Mutating a minibinder against a DUF4363 family protein

The target is a DUF4363 family protein from Bacillales.

Target sequence: MKKITIVFILLLSMLSGCSNQVGGNDFFKHIEQLEQSLDASNWNKITNQAEALEEIFVSNKWKIQLLGDEGEYEGLHESINNLIAAAKEKDSTSTRLGLATVKSILGEIYSL

Starting binder: SPPTLKEKMREASQYKDPEAAAKKAASITREVEARGDEDEQDEVFRLLVKLFLAKPAAMPYVIKELSQ

Predicted complex (target, then binder):
Amino acid sequence: MKKITIVFILLLSMLSGCSNQVGGNDFFKHIEQLEQSLDASNWNKITNQAEALEEIFVSNKWKIQLLGDEGEYEGLHESINNLIAAAKEKDSTSTRLGLATVKSILGEIYSL
Amino acid sequence: SPPTLKEKMREASQYKDPEAAAKKAASITREVEARGDEDEQDEVFRLLVKLFLAKPAAMPYVIKELSQ
Repeated sequence: MKKITIVFILLLSMLSGCSNQVGGNDFFKHIEQLEQSLDASNWNKITNQAEALEEIFVSNKWKIQLLGDEGEYEGLHESINNLIAAAKEKDSTSTRLGLATVKSILGEIYSL
Repeated sequence: SPPTLKEKMREASQYKDPEAAAKKAASITREVEARGDEDEQDEVFRLLVKLFLAKPAAMPYVIKELSQ
């Protein structure tokens, strides 16, 4: 059976008014705030915001799985965990590199 | 090197005319269906969802093209 029916069903589902919320804005807004906290070296806030990315990931699992492949899904989760670990160590360089990795994978998932 | 499926679908999304974008996207989809590779079919499905999010006006035309 062709995937045409699946695309049609998804189109109808998204016309229900949910399409504006699939584009990853929650992630990118939060990352922008985390970058500001890094610039201020506020490590309690950086750590809390990094841990909050895991919560955003869990809340958006179905969207990430809809738009990304399995490697991107698992890579994103792993990169968030690595970011949290770096933040807990108060390692500015590793935290910035981890955040850059998270941003890169999100870009691959949420854009053409 | 030949363009990836993602690069091809991105080019389709850049057409200003929704019907032209849809014809291009449907052509990509038909090529993938003809090759019969399950991984490519899963990828083109995800790309069609992304096309819908980026260019919703194209989707009625994509459905029309793929229904023929």

All structures and outcomes here come from computation, not experiment.

Q: In round 1, the binder's Leu51 grazes target Leu112, while Leu48 and Ser67 have no steady contact. If Leu48→Tyr, Leu51→Val and Ser67→Leu were the only differences from the start, would binding remain the same?

A: No, predicted binding decreases, and the parent sequence stays. No reliable pose emerges, and so few original contacts do little to explain why.

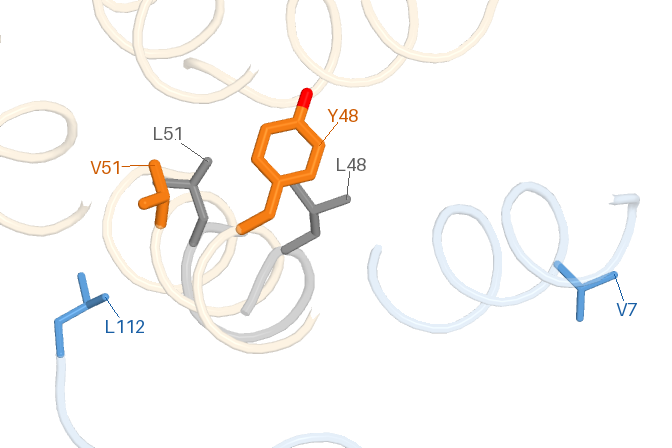
Leu48→Tyr and Leu51→Val with target Val7 and Leu112, showing old side chains in gray, new ones in orange and target residues in blue. In every panel, a dashed line is a polar contact in that particular model; the discussion ignores those that don't recur across predictions.

Q: Binder Lys6 forms a salt bridge with target Glu108, hydrogen-bonds to the Glu108 and Ser111 backbone, and rests against Leu112. Suppose round 2 swaps in Lys6→Asp and Leu51→Ser. Is that an upgrade?

A: No, a large predicted downgrade, with no dependable pose. Aspartate plausibly repels Glu108, although the serine may contribute.

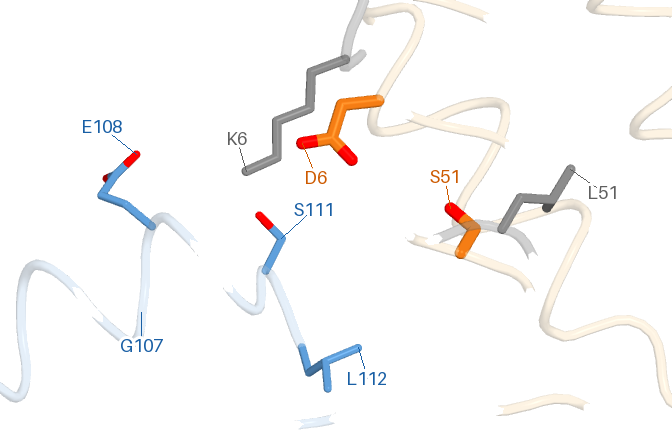
Lys6→Asp and Leu51→Ser with target Glu108, Ser111 and Leu112.

Q: Binder Arg10 lies against target Leu112 and hydrogen-bonds to its backbone. Any benefit from Arg10→Lys with Leu51→Glu in round 3?

A: None. The pair is a serious predicted liability and leaves the pose uncertain. Lysine keeps the charge but may lack arginine's reach, and glutamate puts an acid near the target's carboxyl end.

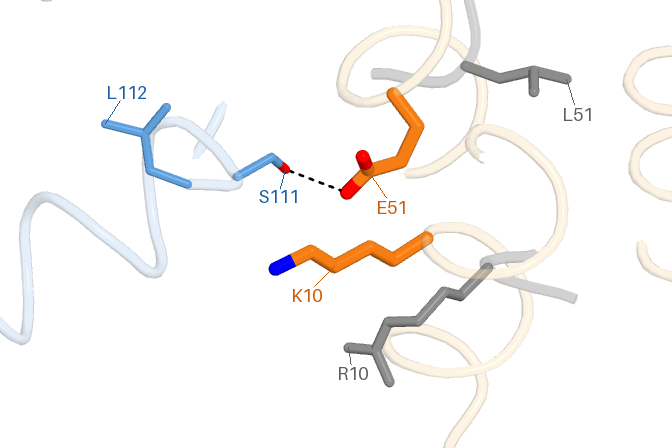
Arg10→Lys and Leu51→Glu with target Ser111 and Leu112.

Q: Binder Arg46 lies along target residues Leu66 to Asp69, and Val49 meets Leu66 and Leu67. Should I worry that round 4's Arg46→Asp and Val49→Leu might wreck binding?

A: Yes, binding is predicted to worsen sharply, with no trustworthy pose. Aspartate may repel Asp69, or leucine may fit the nonpolar patch less well.

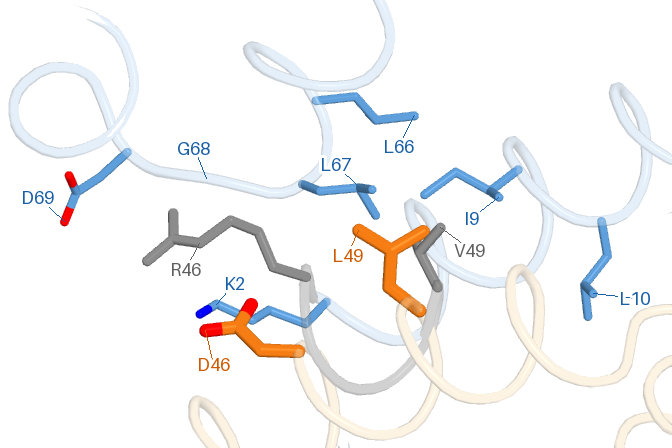
Arg46→Asp and Val49→Leu with target Leu66, Leu67, Gly68 and Asp69.

Q: Binder Lys50 hydrogen-bonds to the backbone of target Leu67, Glu108 and Ile109 and packs against Leu67 and Leu112. Glu33 grazes target Lys2. Would round 5's Arg10→Tyr, Glu33→Ile and Lys50→Arg leave binding unchanged?

A: No, predicted binding falls steeply and the pose is unresolved. Arginine's broad tip may not suit a site that holds lysine's compact one, but Arg10 is lost too.

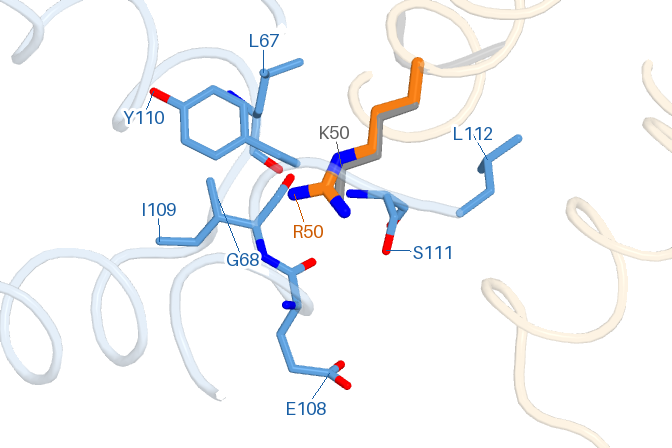
Lys50→Arg, laid onto the parent's pose, with target Leu67, Glu108, Ile109 and Leu112.

Q: Binder Leu53 nestles against target Ser19, Val22 and Leu67. Suppose round 6 brings Leu53→Glu with Glu33→Ala. Is that an upgrade?

A: No, a major predicted downgrade, without a credible pose. Burying a charge against valine and leucine is the likelier cost, since Glu33 hardly reaches the target.

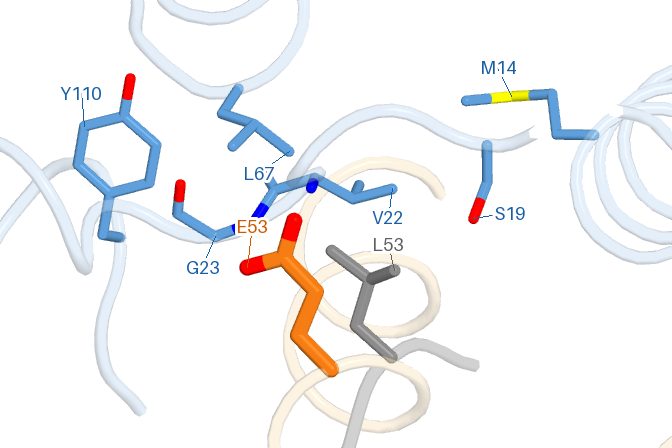
Leu53→Glu with target Ser19, Val22 and Leu67.

Q: Binder Gln41 brushes target Lys3, and Asp42 has no steady partner. Any benefit from round 7's Gln41→Asp, Asp42→Glu and Leu53→Gln?

A: None, the set is a predicted liability. Asp41 meets target Ile4 and Glu42 stays unengaged, while Gln53 only skims target Ser19, Gln21 and Leu67. Lost nonpolar packing probably matters most.

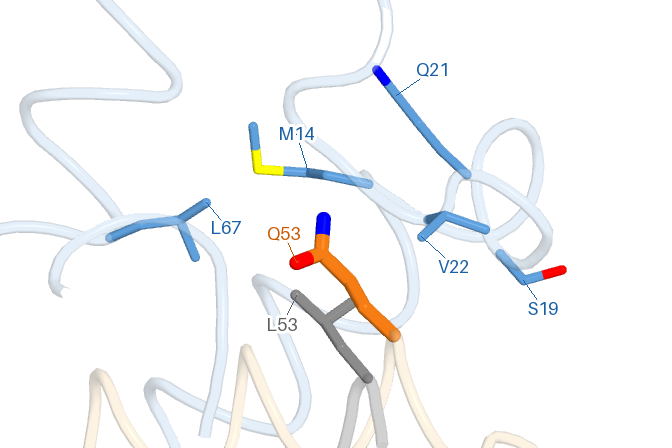
Leu53→Gln with target Ser19, Gln21, Val22 and Leu67.

Q: Round 8 tries Arg10→Ala and Leu51→Ile, both beside target Leu112, plus Phe52→Tyr, where the binder has no steady contact. Should I worry?

A: Yes, predicted binding is much worse, and no pose is convincing. Alanine cannot supply Arg10's side-chain hydrogen bond, one possible cause among three mutations.

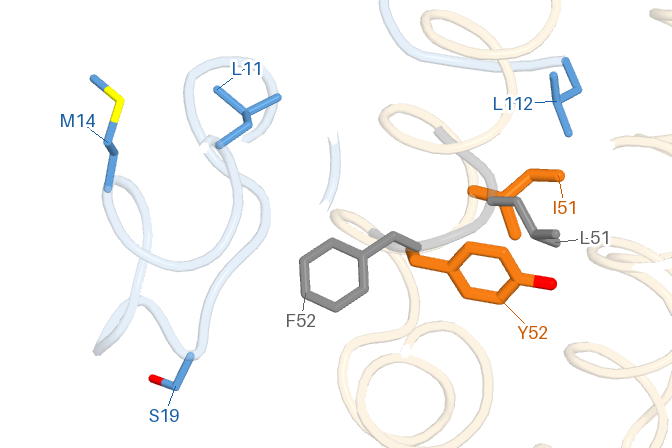
Leu51→Ile and Phe52→Tyr with target Leu11, Met14 and Leu112.

Q: Neither Phe52 nor Leu66 of the binder steadily touches the target. With only Phe52→Ala and Leu66→Ile in round 9, would binding remain the same?

A: No, predicted binding increases, and this becomes the parent sequence. The pose shifts: Ala52 meets target Leu10, Ile66 meets Ile6 and Val7, and Lys50 adds a bond to the Ser111 backbone. Binder Phe45 loses target Val7, and Val49 loses Leu67. Removing the ring may let the chains settle differently, though neither mutation is tested alone.

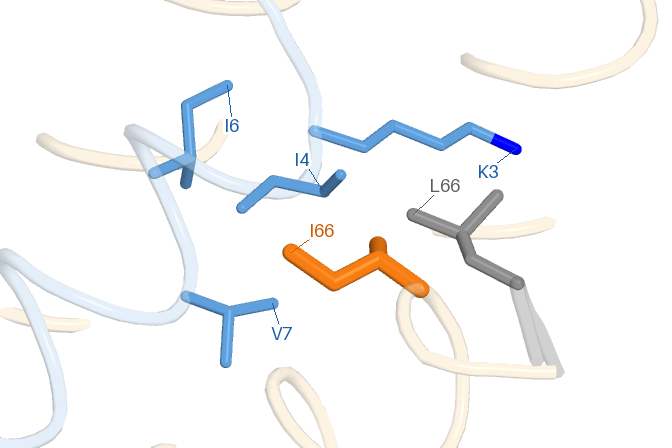
Leu66→Ile with target Ile6 and Val7.

Q: Binder Lys6 still pairs with target Glu108, Lys50 holds its backbone bonds, and Leu53 rests on Val22. Is swapping in Lys6→Arg, Lys50→Arg and Leu53→Met an upgrade in round 10?

A: No, a steep predicted downgrade, with no reliable pose. Every charge is preserved, suggesting that shape matters at one or more of these sites.

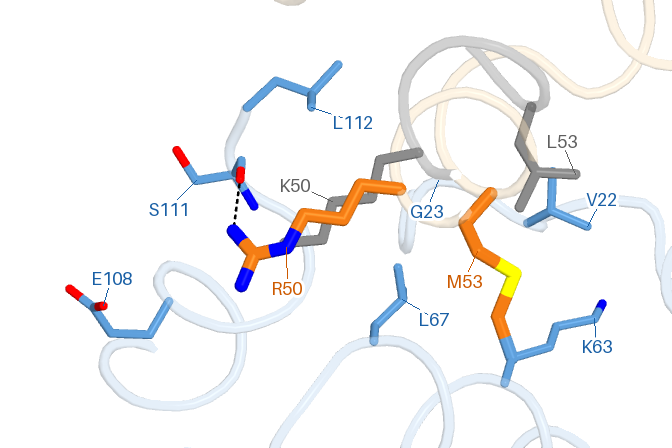
Lys50→Arg and Leu53→Met with target Val22, Leu67, Glu108 and Ser111.

Q: Binder Ala52 touches target Leu10, and Ile63 touches Leu10 and Leu11. Any benefit from Ala52→Val and Ile63→Leu in round 11?

A: None, they are a heavy predicted liability. Val52 keeps Leu10, while Leu63 meets target Val7 instead. Altered packing against this greasy stretch may be responsible, but the contacts hardly explain so large a drop.

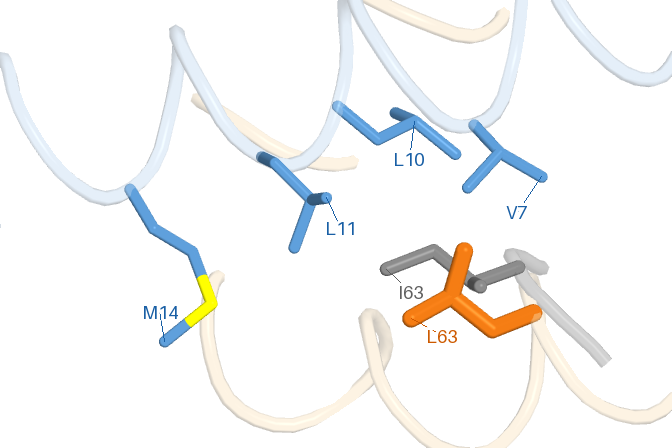
Ile63→Leu with target Val7, Leu10 and Leu11.

Q: Binder Phe45 lies against target Lys3 and Ile6, Ala54 grazes Val22, and Ile66 meets Ile6 and Val7. Should I worry about round 12's Phe45→Asn, Ala54→Lys and Ile66→Leu?

A: No, they are predicted to enhance binding and join the parent sequence. Asn45 keeps Ile6, the restored Leu66 just brushes Lys3, and Lys54 reaches target Leu112. Binder Val49 regains target Leu67. Lysine's long, positively charged side chain may suit the target's carboxyl end, though its share is unknown.

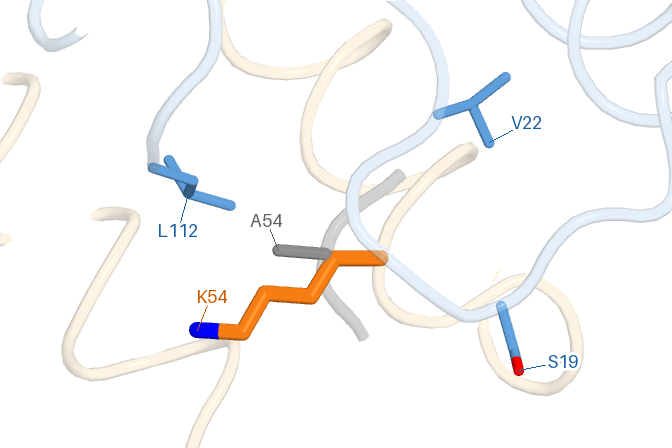
Ala54→Lys with target Ser19, Val22 and Leu112.

Q: Binder Lys6 bonds to target Glu108 and Ser111, Leu47 grazes Leu112, and Leu53 contacts Val22 and Leu67. Would round 13's Lys6→Arg, Leu47→Met and Leu53→Ile leave binding the same?

A: No, predicted binding decreases greatly. Arg6 keeps the salt bridge and backbone bonds but leaves Leu112, which Met47 now packs against. Ile53 keeps only Val22, and Arg46 and Val49 also lose target Leu67. That loosened grip on Leu67 may be the cost.

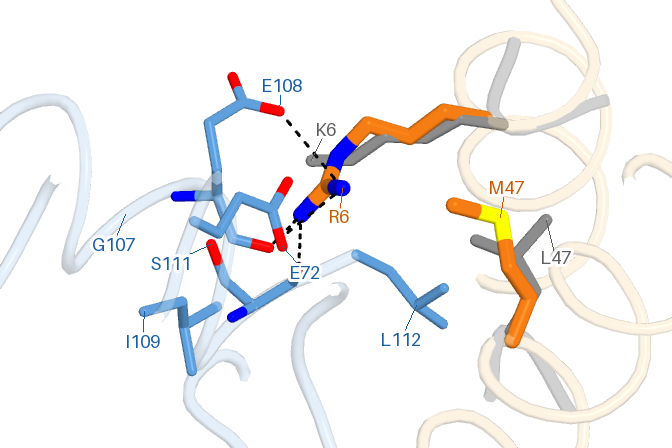
Lys6→Arg and Leu47→Met with target Glu108, Ser111 and Leu112.

Q: Binder Val49 covers target Leu66 and Leu67, Lys50 bonds to the nearby target backbone, and Lys54 touches Leu112. Suppose round 14 introduces Val49→Ala, Lys50→Glu and Lys54→Arg. An upgrade?

A: No, a large predicted downgrade, with the pose in doubt. Glutamate cannot donate hydrogen bonds to backbone carbonyls as lysine does, making it the leading suspect.

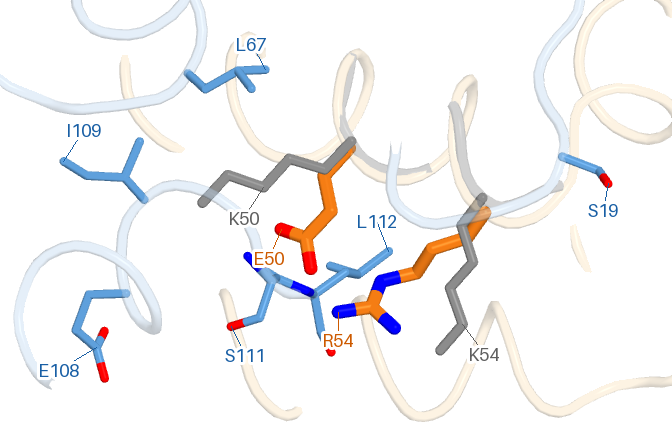
Lys50→Glu and Lys54→Arg, laid onto the parent's pose, with target Leu67, Glu108 and Leu112.

Q: Binder Lys16 sits in a loop with no steady target contact, and Glu33 brushes target Lys3. Any benefit from Lys16→Pro and Glu33→Ser in round 15?

A: Yes, a predicted benefit, and both enter the parent sequence. Neither new residue steadily touches the target; the pose shifts, and binder Lys6 leaves target Leu112. Contacts do not explain the gain, although proline might stiffen the loop.

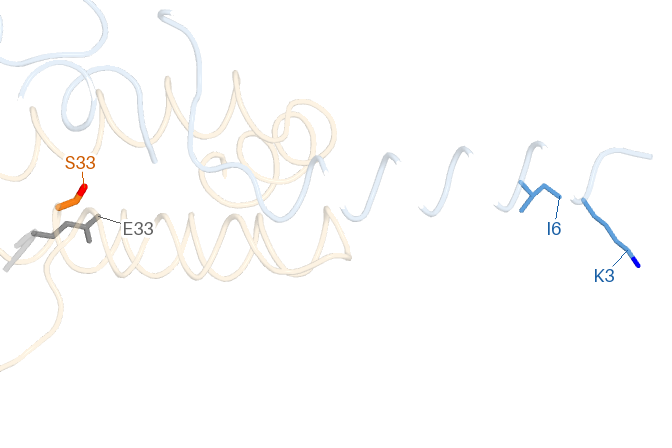
Glu33→Ser with target Lys3 and Ile6.

Q: Binder Arg10 and Leu51 both rest on target Leu112, and Arg46 on Gly68 and Asp69. Might round 16's Arg10→Tyr, Arg46→Lys and Leu51→Ser wreck binding?

A: Yes, binding is predicted to suffer badly, and no firm pose remains. Changing two partners of Leu112 together could be the cause, but Lys46 cannot be cleared.

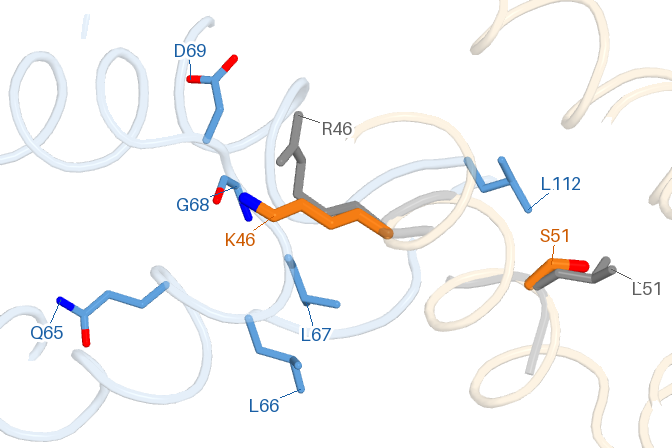
Arg46→Lys and Leu51→Ser, laid onto the parent's pose, with target Gly68, Asp69 and Leu112.

Q: Binder Lys6 retains its bonds to target Glu108 and Ser111, and Leu47 grazes Leu112. With only Lys6→Met and Leu47→Ile in round 17, would binding hold steady?

A: No, predicted binding drops sharply. Ile47 still just grazes Leu112. Met6 packs against it but makes none of lysine's polar contacts, and Arg10 loses its backbone bond. Nonpolar contact appears a poor substitute for that network.

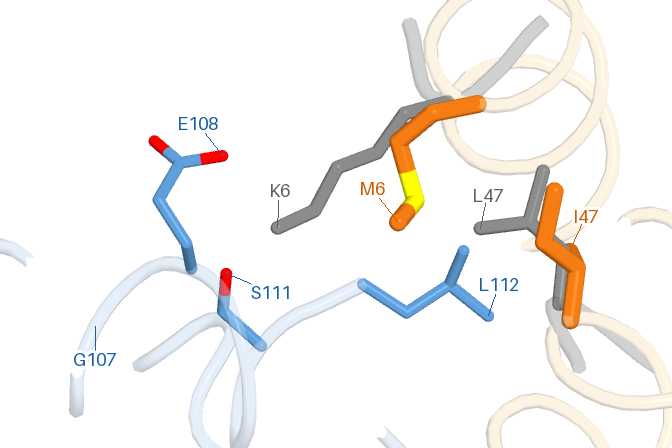
Lys6→Met and Leu47→Ile with target Glu108, Ser111 and Leu112.

Q: Suppose round 18 swaps in Lys6→Tyr and Arg10→His, replacing binder residues that bond to target Glu108, Ser111 and Leu112. Is that an upgrade?

A: No, a large predicted downgrade. His10 keeps the Leu112 contacts, but Tyr6 merely packs there. The pose shifts, bringing binder Asn45 to target Met1 and Ile6, and Ala52 to Leu10. Meanwhile Met9 loses Leu112, and Lys50 loses Val22 and its bond to Leu67. The missing Lys6 bonds probably contribute.

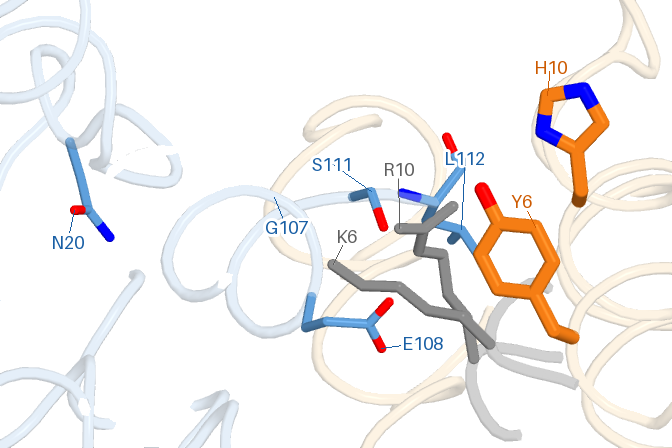
Lys6→Tyr and Arg10→His with target Glu108, Ser111 and Leu112.

The best design comes from round 15 and carries Lys16→Pro, Glu33→Ser, Phe45→Asn, Phe52→Ala and Ala54→Lys. It is predicted to bind far better than the start, with a confidently modelled interface.

Final binder: SPPTLKEKMREASQYPDPEAAAKKAASITREVSARGDEDEQDEVNRLLVKLALKKPAAMPYVIKELSQ

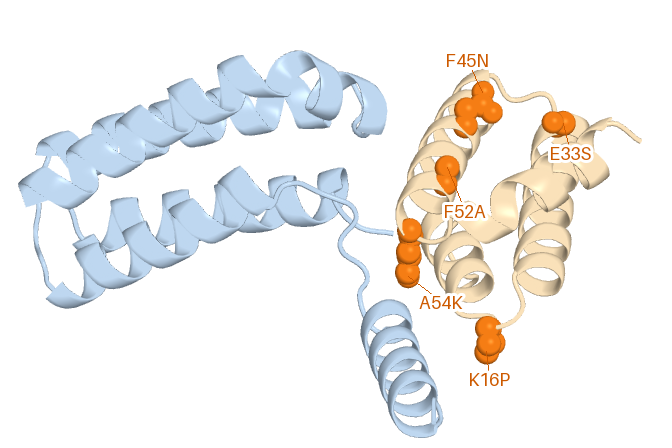
The final complex, with the target pale blue, the binder pale orange and side chains that differ from the start as orange spheres.

The predictions favor a binder that surrounds the target's last residues with positive hydrogen-bond donors. Binder Lys6 pairs with target Glu108 and bonds to Ser111, Arg10 holds the Leu112 backbone, and Lys50 bonds to the backbone of Leu67, Glu108, Ile109 and Ser111. Lys54 hydrogen-bonds to target Asn20 and packs against Val22 and Leu112.

They also favor nonpolar support: binder Met9 and Leu51 against target Leu112, Val49 against Leu66 and Leu67, and Leu53 against Val22 and Leu67. Arg46 lies along the target's Gly68 and Asp69, and position 52 fares best as a small alanine.

Avoid acids at binder positions 6, 46, 50 and 51, polar residues at 53, and uncharged replacements for Lys6 or Arg10. Even exchanges between lysine and arginine appear only in designs predicted to bind worse. Because every round combines mutations, these preferences for individual positions remain inferences.